A proline, set in a helix among arginine, tryptophan and valine side chains, marks this site on a bacterial GNAT family N-acetyltransferase. The binder is a 76-residue miniprotein that lays its beta sheet across that helix. All structures and outcomes here are computational predictions, not experimental measurements.

Target sequence: MTTQKATPEFSVREISARETWPVRSVVLRPGQPLSACDYDIDSMPGAFHLGSFTGEQLLTIGSFYPDPHPDLTGSCQYRLRGMATLPDWQGRGLGFLLLDSALQRLTEQGCDLLWCNARVIAAGYYLKFGMQRSGPEFEIEGIGPHWLMFRQLS

Starting binder: QYEETEVRIRFRRRALLGGQDADELVAALVRDGDEYWLVVFGYRRRGPDAPRRAVAVAVYVFATEAELLAKLRELQ

Modelled complex:
Amino acid sequence: MTTQKATPEFSVREISARETWPVRSVVLRPGQPLSACDYDIDSMPGAFHLGSFTGEQLLTIGSFYPDPHPDLTGSCQYRLRGMATLPDWQGRGLGFLLLDSALQRLTEQGCDLLWCNARVIAAGYYLKFGMQRSGPEFEIEGIGPHWLMFRQLS
Amino acid sequence: QYEETEVRIRFRRRALLGGQDADELVAALVRDGDEYWLVVFGYRRRGPDAPRRAVAVAVYVFATEAELLAKLRELQ
């Protein structure tokens, strides 16, 4: 396989929930032990987790859960949570690569909607990915203002 | 049977972890059931007063503690 000299080769693959913990730890739960990244919903039937890699280095993660939202319409809805990229690798499209892989997988299994609660400061990222806002801005105590954001998959 | 031990890895030179420069490597040695996990975090500090910043993560999973320790020795 041949890559451009100036651009690292990136790949996306399914990873276990446990494999997300190191990136969850340094980006989402800094200063806490790896076990603090053990989310109860990770074992939910139908849940899956993706990682973006260069070689064996894990750079970006995202977790996807079957979770219908009451304000959205769709017969098979997935929720995105725990999207995180290592700081020195942010802004390089690694998250889009991961999300494209997730959309392909969800579309192939007949799911029709992906949604997330996006922090307002990150909404531009999801808008560029093709997600839309739904409803009003809302506050999550201790975290800040958010939008419900979604993308139809079919 | 979850167990976690943190070990600071020392180098003679700046470390490369998957092609990323790091000033310090820290390893978490994790046993969870029959699996032995070696998680290596690479950190960089832009100055003596700057907070360290995670720049690399590598995960290695082994069937035995001996394999994990061999990999840890290789990194030192």
């Amino acid at each position: 396989m041949t890559t451009q000299k100036a651009t690292p080769e990136f790949s996306v693959r399914e990873i276990s929930a446990r494999e997300t913990w190191p990136v969850r730890s340094v980006v989402l739960r800094p200063g806490q032990p790896l076990s603090a990244c053990d989310y109860d919903i990770d074992s939910m039937p139908g849940a899956f987790h993706l990682g973006s890699f260069t070689g064996e280095q894990l750079l970006t993660i995202g977790s996807f859960y079957p979770d219908p939202h009451p304000d959205l319409t769709g017969s098979c809805q997935y929720r995105l949570r725990g999207m995180a990229t290592l700081p020195d690798w942010q802004g390089r499209g690694l998250g889009f690569l991961l999300l494209d892989s997730a959309l392909q997988r969800l579309t192939e299994q007949g799911c029709d909607l992906l949604w997330c609660n996006a922090r307002v400061i990150a909404a531009g990222y999801y808008l560029k990915f093709g997600m839309q806002r739904s409803g009003p801005e809302f506050e999550i105590e201790g975290i800040g203002p958010h939008w419900l954001m979604f993308r139809q998959l079919s | 049977q979850y167990e976690e031990t943190e070990v600071r890895i020392r180098f003679r030179r700046r470390a490369l972890l998957g092609g990323q420069d790091a000033d310090e490597l820290v390893a978490a040695l994790v046993r969870d059931g029959d699996e032995y996990w070696l998680v290596v975090f690479g950190y960089r500090r832009r100055g003596p007063d700057a907070p360290r910043r995670a720049v690399a993560v590598a995960v290695y999973v082994f069937a035995t503690e001996a394999e994990l320790l061999a990999k840890l020795r290789e990194l030192q």

The proline is the target's P22, and the binder's V39, F41, V57 and V59 surround it. Around this nonpolar centre, the binder pairs its fourth strand with the target strand carrying L58 and forms salt bridges to the target's R18 and D88.

The first variant changes D to N at position 32, in the binder's second strand, where the aspartate forms the bridge to R18. It ranks lower than the parent, the best design so far, and has no reliable modelled placement. Asparagine keeps the size but drops the charge, so the ion pair probably matters.

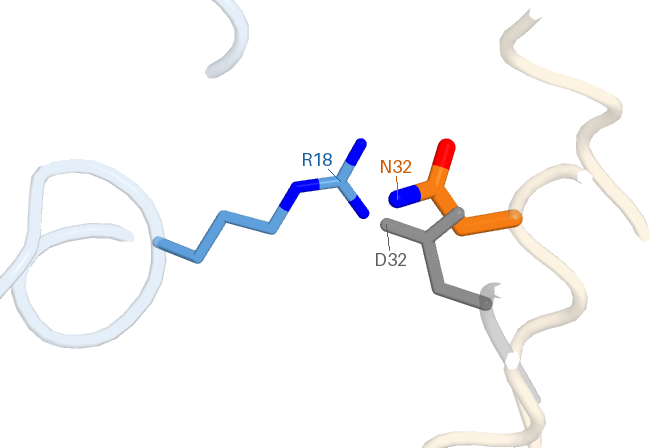
D to N at position 32 beside the target's R18, with the old side chain gray, the new one orange and target residues blue. Only one of the repeated predictions is pictured each time, with dashes for its possible hydrogen bonds; the description keeps to bonds found in a majority of the models.

F to R at position 41 replaces a third-strand ring that rests on the target's P22 and V26. This is a poorer predicted binder, and its position on the target is uncertain. A charged group is likely ill suited to that nonpolar patch.

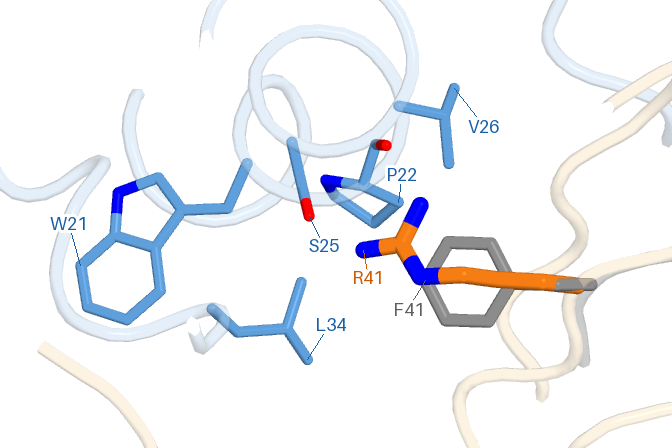
F to R at position 41, overlaid on the parent's pose, with target W21, P22, S25, V26 and L34.

D to E at position 32 comes with R to M at position 53. The aspartate pairs with the target's R18, while the fourth-strand arginine touches P87 and pairs with D88. The variant comes out behind in the prediction, without a dependable docking. One salt bridge is stretched by a longer side chain and the other loses its positive partner, and either could be responsible.

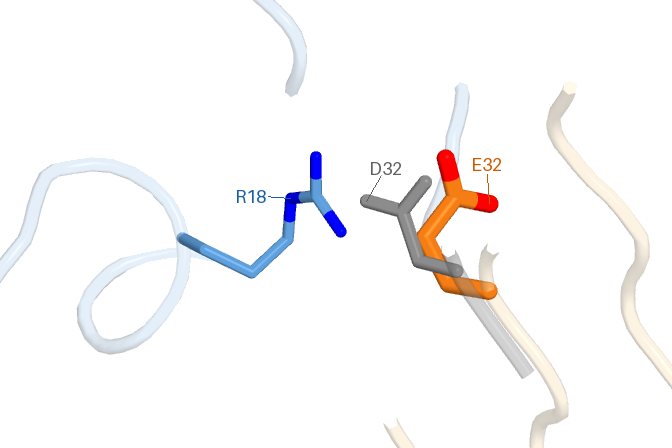
D to E at position 32, overlaid on the parent's pose, near target R18.

Two alanines change next, A to V at position 28 and A to V at position 54. The first, in the second strand, grazes the target's L34, and the second, in the fourth strand, meets V26. The variant ranks far higher and becomes the parent. V28 now sits against L34, and V54 keeps the V26 contact. Elsewhere the binder's Y60 gains a hydrogen bond to target E56, while its V55 leaves D88 and its V57 loses a hydrogen bond to Q57. Valine favors strands and adds nonpolar surface, which plausibly helps, though the two replacements cannot be credited separately.

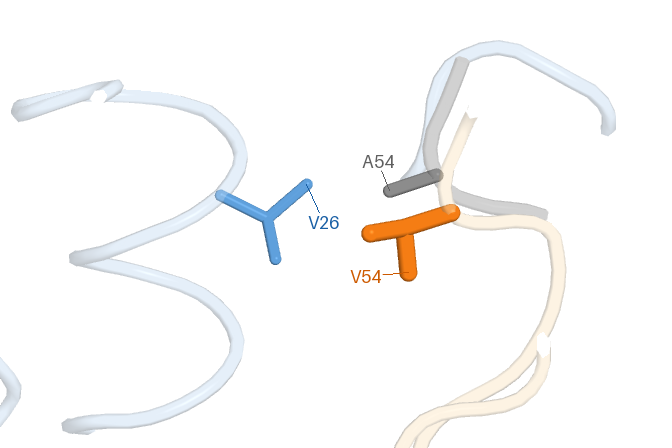
A to V at position 54, next to target V26.

R to M at position 53 is now made alone, removing an arginine that lies along the target's D88 and pairs with it. The replacement is predicted to be severely damaging. Methionine only brushes D88, and the binder's R44 picks up a salt bridge there. That substitute apparently cannot make up for the charge lost at 53.

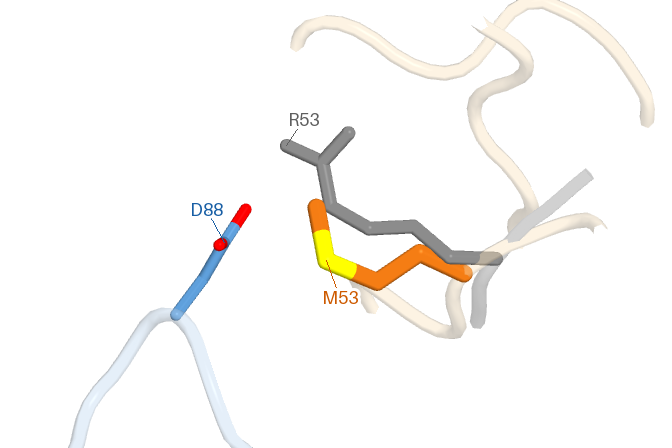
R to M at position 53, facing target D88.

L to Y at position 17 accompanies F to S at position 41. The loop leucine touches the target's Q57, and the phenylalanine covers P22 and V26. The result is far inferior by the score. Y17 hardly reaches Q57, and S41 keeps only a faint touch on V26. The binder's V54 gains target L86 and P87, and its Y60 lies less closely against E56. Uncovering the proline is a likely cost, although the tyrosine may contribute.

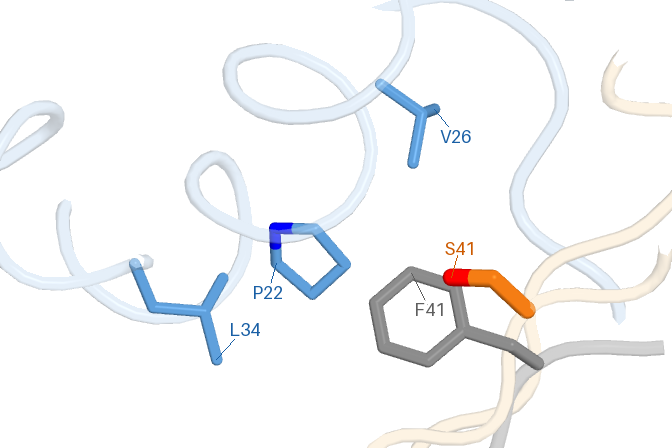
F to S at position 41, with target P22, V26 and L34.

The next variant combines D to N at position 21, a loop residue with no stable target contact, and D to E at position 32, the partner of target R18. It ranks far lower, and the model cannot settle its placement. Glutamate preserves the charge, so the reach of the side chain may matter, but an effect from the loop cannot be excluded.

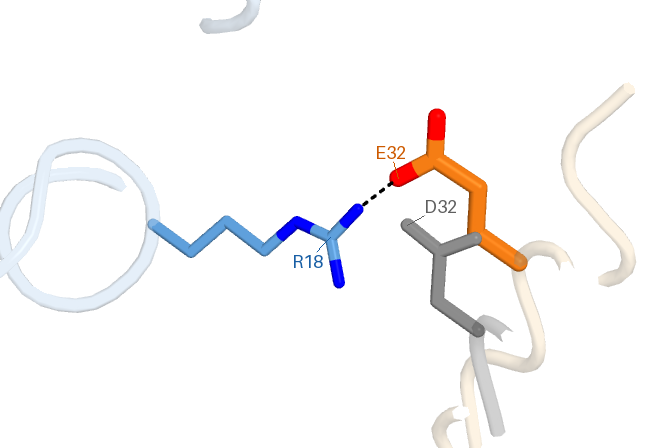
D to E at position 32, alongside target R18.

W to N at position 37 removes a third-strand indole lying against the target's R18 and E19. This is a much poorer predicted binder, with no trustworthy arrangement of the complex. Both target residues have aliphatic stems that a ring can cover, and a small amide probably leaves them bare.

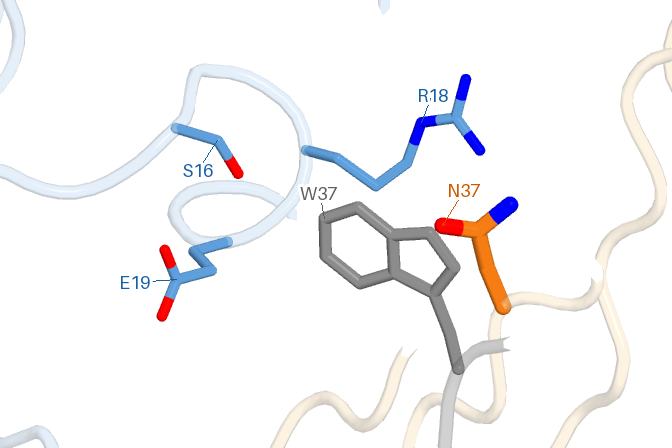
W to N at position 37, with target S16, R18 and E19.

V to P at position 54 alters a fourth-strand contact with the target's V26. The variant falls far behind in the prediction, and its binding mode is unresolved. Proline lacks a backbone NH and restricts the chain, so it may distort the strand that pairs with the target.

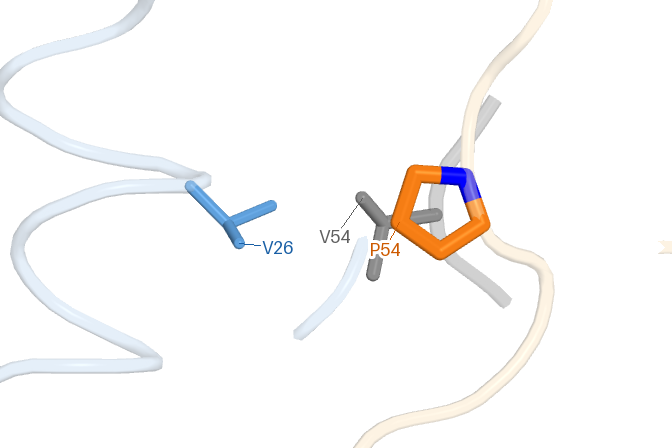
V to P at position 54, overlaid on the parent's pose, near target V26.

D to E at position 32 is joined by V to I at position 54, lengthening the side chains that meet the target's R18 and V26. The pair is predicted to be heavily damaging, and no convincing complex emerges. Glutamate at 32 has now appeared in three lower-ranking variants, which casts suspicion on it, but it has always had company. Isoleucine's own effect remains unknown.

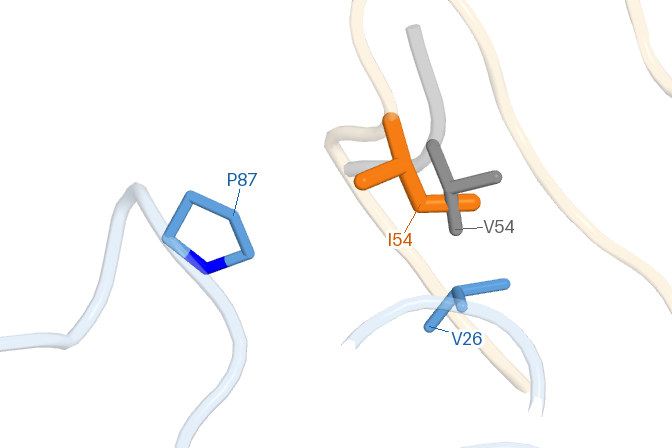
V to I at position 54, with target V26 and P87.

W to Y at position 37 exchanges the ring over the target's R18 and E19 for a smaller one. The variant is superior by the score and is carried forward. Y37 stays against R18, and the binder's V61 now reaches E19. Tyrosine seems to retain the flat surface that asparagine lacks while letting the neighboring strand settle closer.

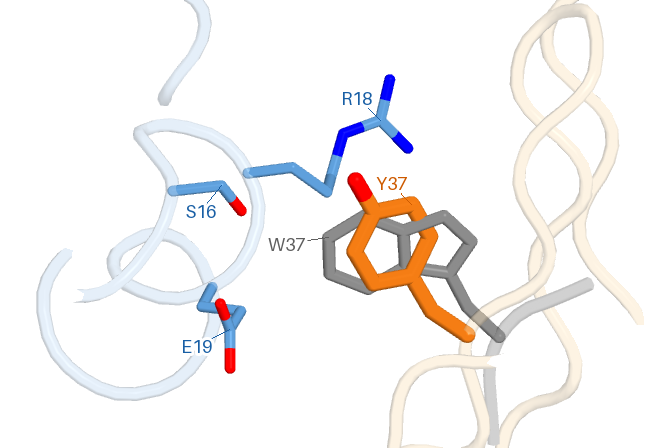
W to Y at position 37, with target S16, R18 and E19.

Y to K at position 2 is paired with F to N at position 41. The tyrosine, in the binder's N-terminal loop, touches the target's R18, W21 and S35, and the phenylalanine lies over P22 and V26. The variant ranks much lower and cannot be placed with confidence. Two aromatic contacts are removed together, and lysine may also be repelled by R18.

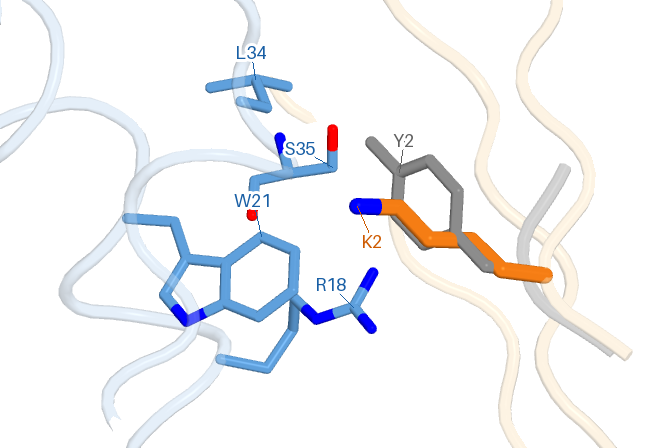
Y to K at position 2, overlaid on the parent's pose, with target R18, W21, L34 and S35.

In the fourth strand, V to N at position 59 comes with Y to M at position 60. The valine touches the target's E19 and P22, and the tyrosine leans on E56 and hydrogen-bonds to it. This variant comes out well behind in the prediction. N59 keeps P22 and bonds to the backbone of R18, but M60 finds no lasting partner. The binder's E4 gains a bond to the L34 backbone, while its V61 leaves E19 and the backbone bond from its V57 to target L58 disappears. The new polar contacts likely fail to repay the lost tyrosine and weakened strand pairing.

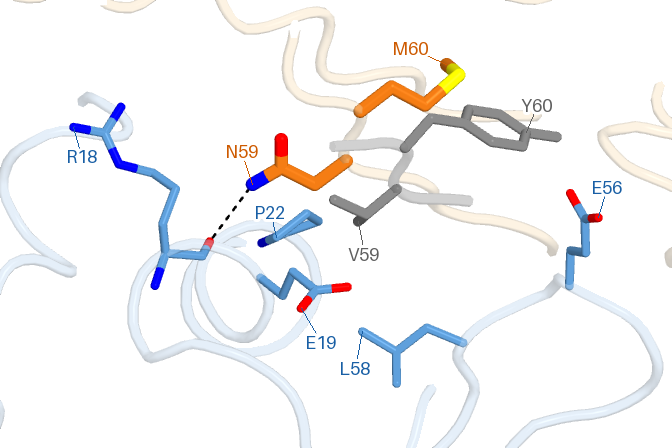
V to N at position 59 and Y to M at position 60, with target R18, E19, P22, E56 and L58.

E to Q at position 4 changes a first-strand residue that skims the target's L34, and F to W at position 41 enlarges the ring on P22 and V26. The combination is predicted to be tolerated, ranking about level, and the parent stays. Q4 remains marginal. W41 touches P22 and L34 and hydrogen-bonds to the P22 backbone, but gives up V26, so gains and losses may cancel.

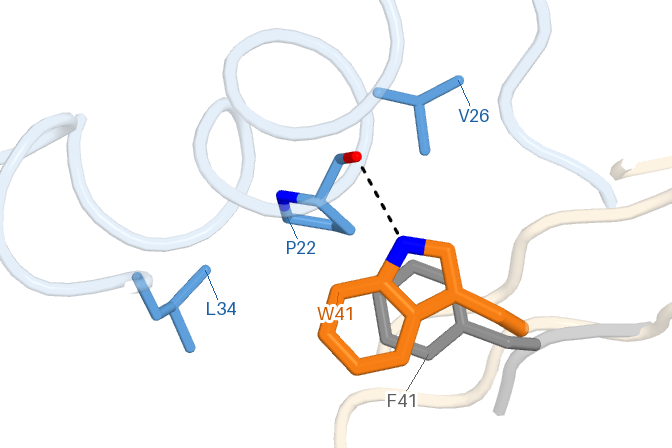
F to W at position 41, with target P22, V26 and L34.

V to F at position 39 and F to Y at position 41 both lie in the third strand. The valine touches only the target's P22, and the phenylalanine touches P22 and V26. Together the replacements are predicted to be advantageous, and they form the new parent. F39 spans R18, W21, P22 and L34, while Y41 retains both old contacts. The binder's Y2 also bonds to the S35 backbone, its E4 meets L34 and its V57 reaches V23. The ring at 39 plausibly fills space that valine left open, though neither replacement is tested alone.

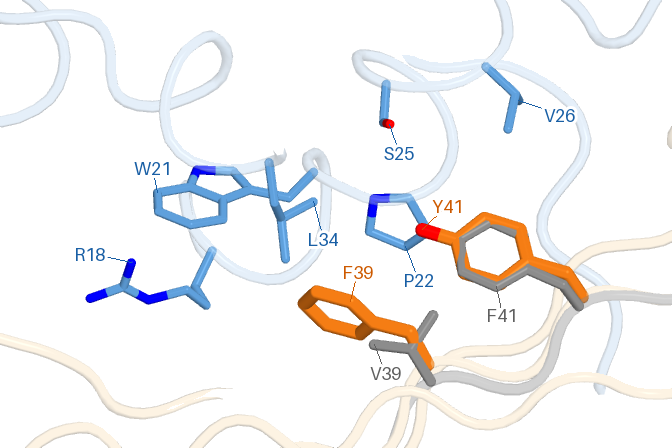
V to F at position 39 and F to Y at position 41, with target R18, W21, P22, S25, V26 and L34.

Y to W at position 37 is combined with F to L at position 39. Here the tyrosine touches the target's R18 and E19, and the phenylalanine touches R18, W21, P22 and L34. The variant is markedly inferior by the score. W37 keeps the same partners, but L39 holds only P22 and L34. The binder's L17 gains Q57, while its Y2 loses S35 and its V61 loses E19. Leucine appears too small to span the patch, and tryptophan has already ranked below tyrosine at 37.

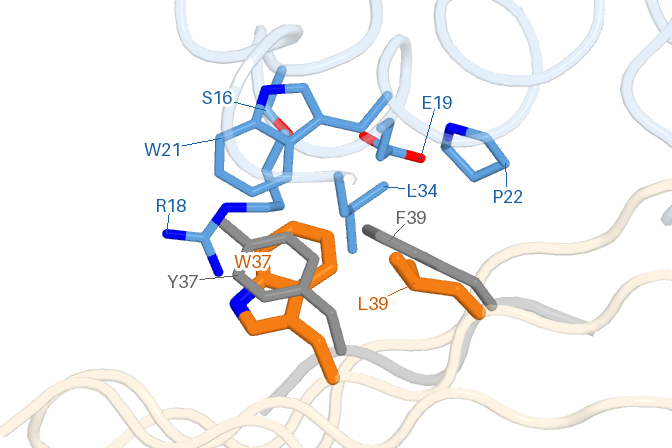
F to L at position 39 and Y to W at position 37, with target S16, R18, E19, W21, P22 and L34.

The best design overall carries V28, Y37, F39, Y41 and V54. It ranks far above the start, and its predicted interface is confident.

Final binder: QYEETEVRIRFRRRALLGGQDADELVAVLVRDGDEYYLFVYGYRRRGPDAPRRVVAVAVYVFATEAELLAKLRELQ

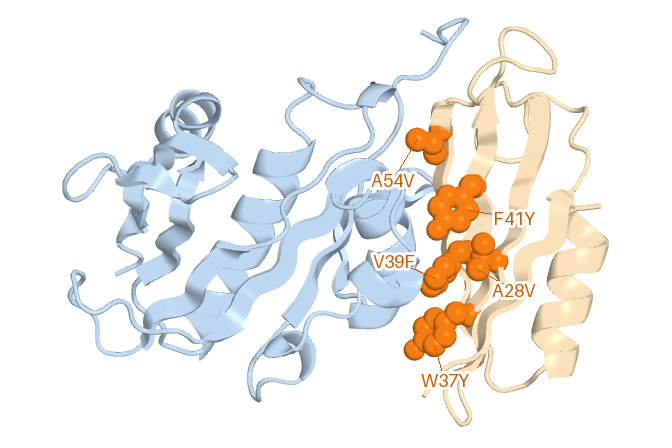
The final complex, with the target pale blue, the binder pale orange and side chains that differ from the start as orange spheres.

For this target, the predictions favor a row of aromatic binder residues along the helix: tyrosine at 37 against R18 and E19, phenylalanine at 39 between R18, W21, P22 and L34, and a ring at 41 over P22 and V26. Valines at 28 and 54 are favored as a pair. The best design also keeps V57 and V59 around the target's proline, the backbone pairing with L58, and Y2 against W21. At the rim, the predictions favor aspartate at 32 for R18, arginine at 53 for D88 and tyrosine at 60 for E56, which the binder's K71 also pairs with. They argue against neutralizing the charges at 32 and 53, putting small polar or charged side chains at the aromatic positions, placing proline at 54 and, less certainly, lengthening 32 to glutamate.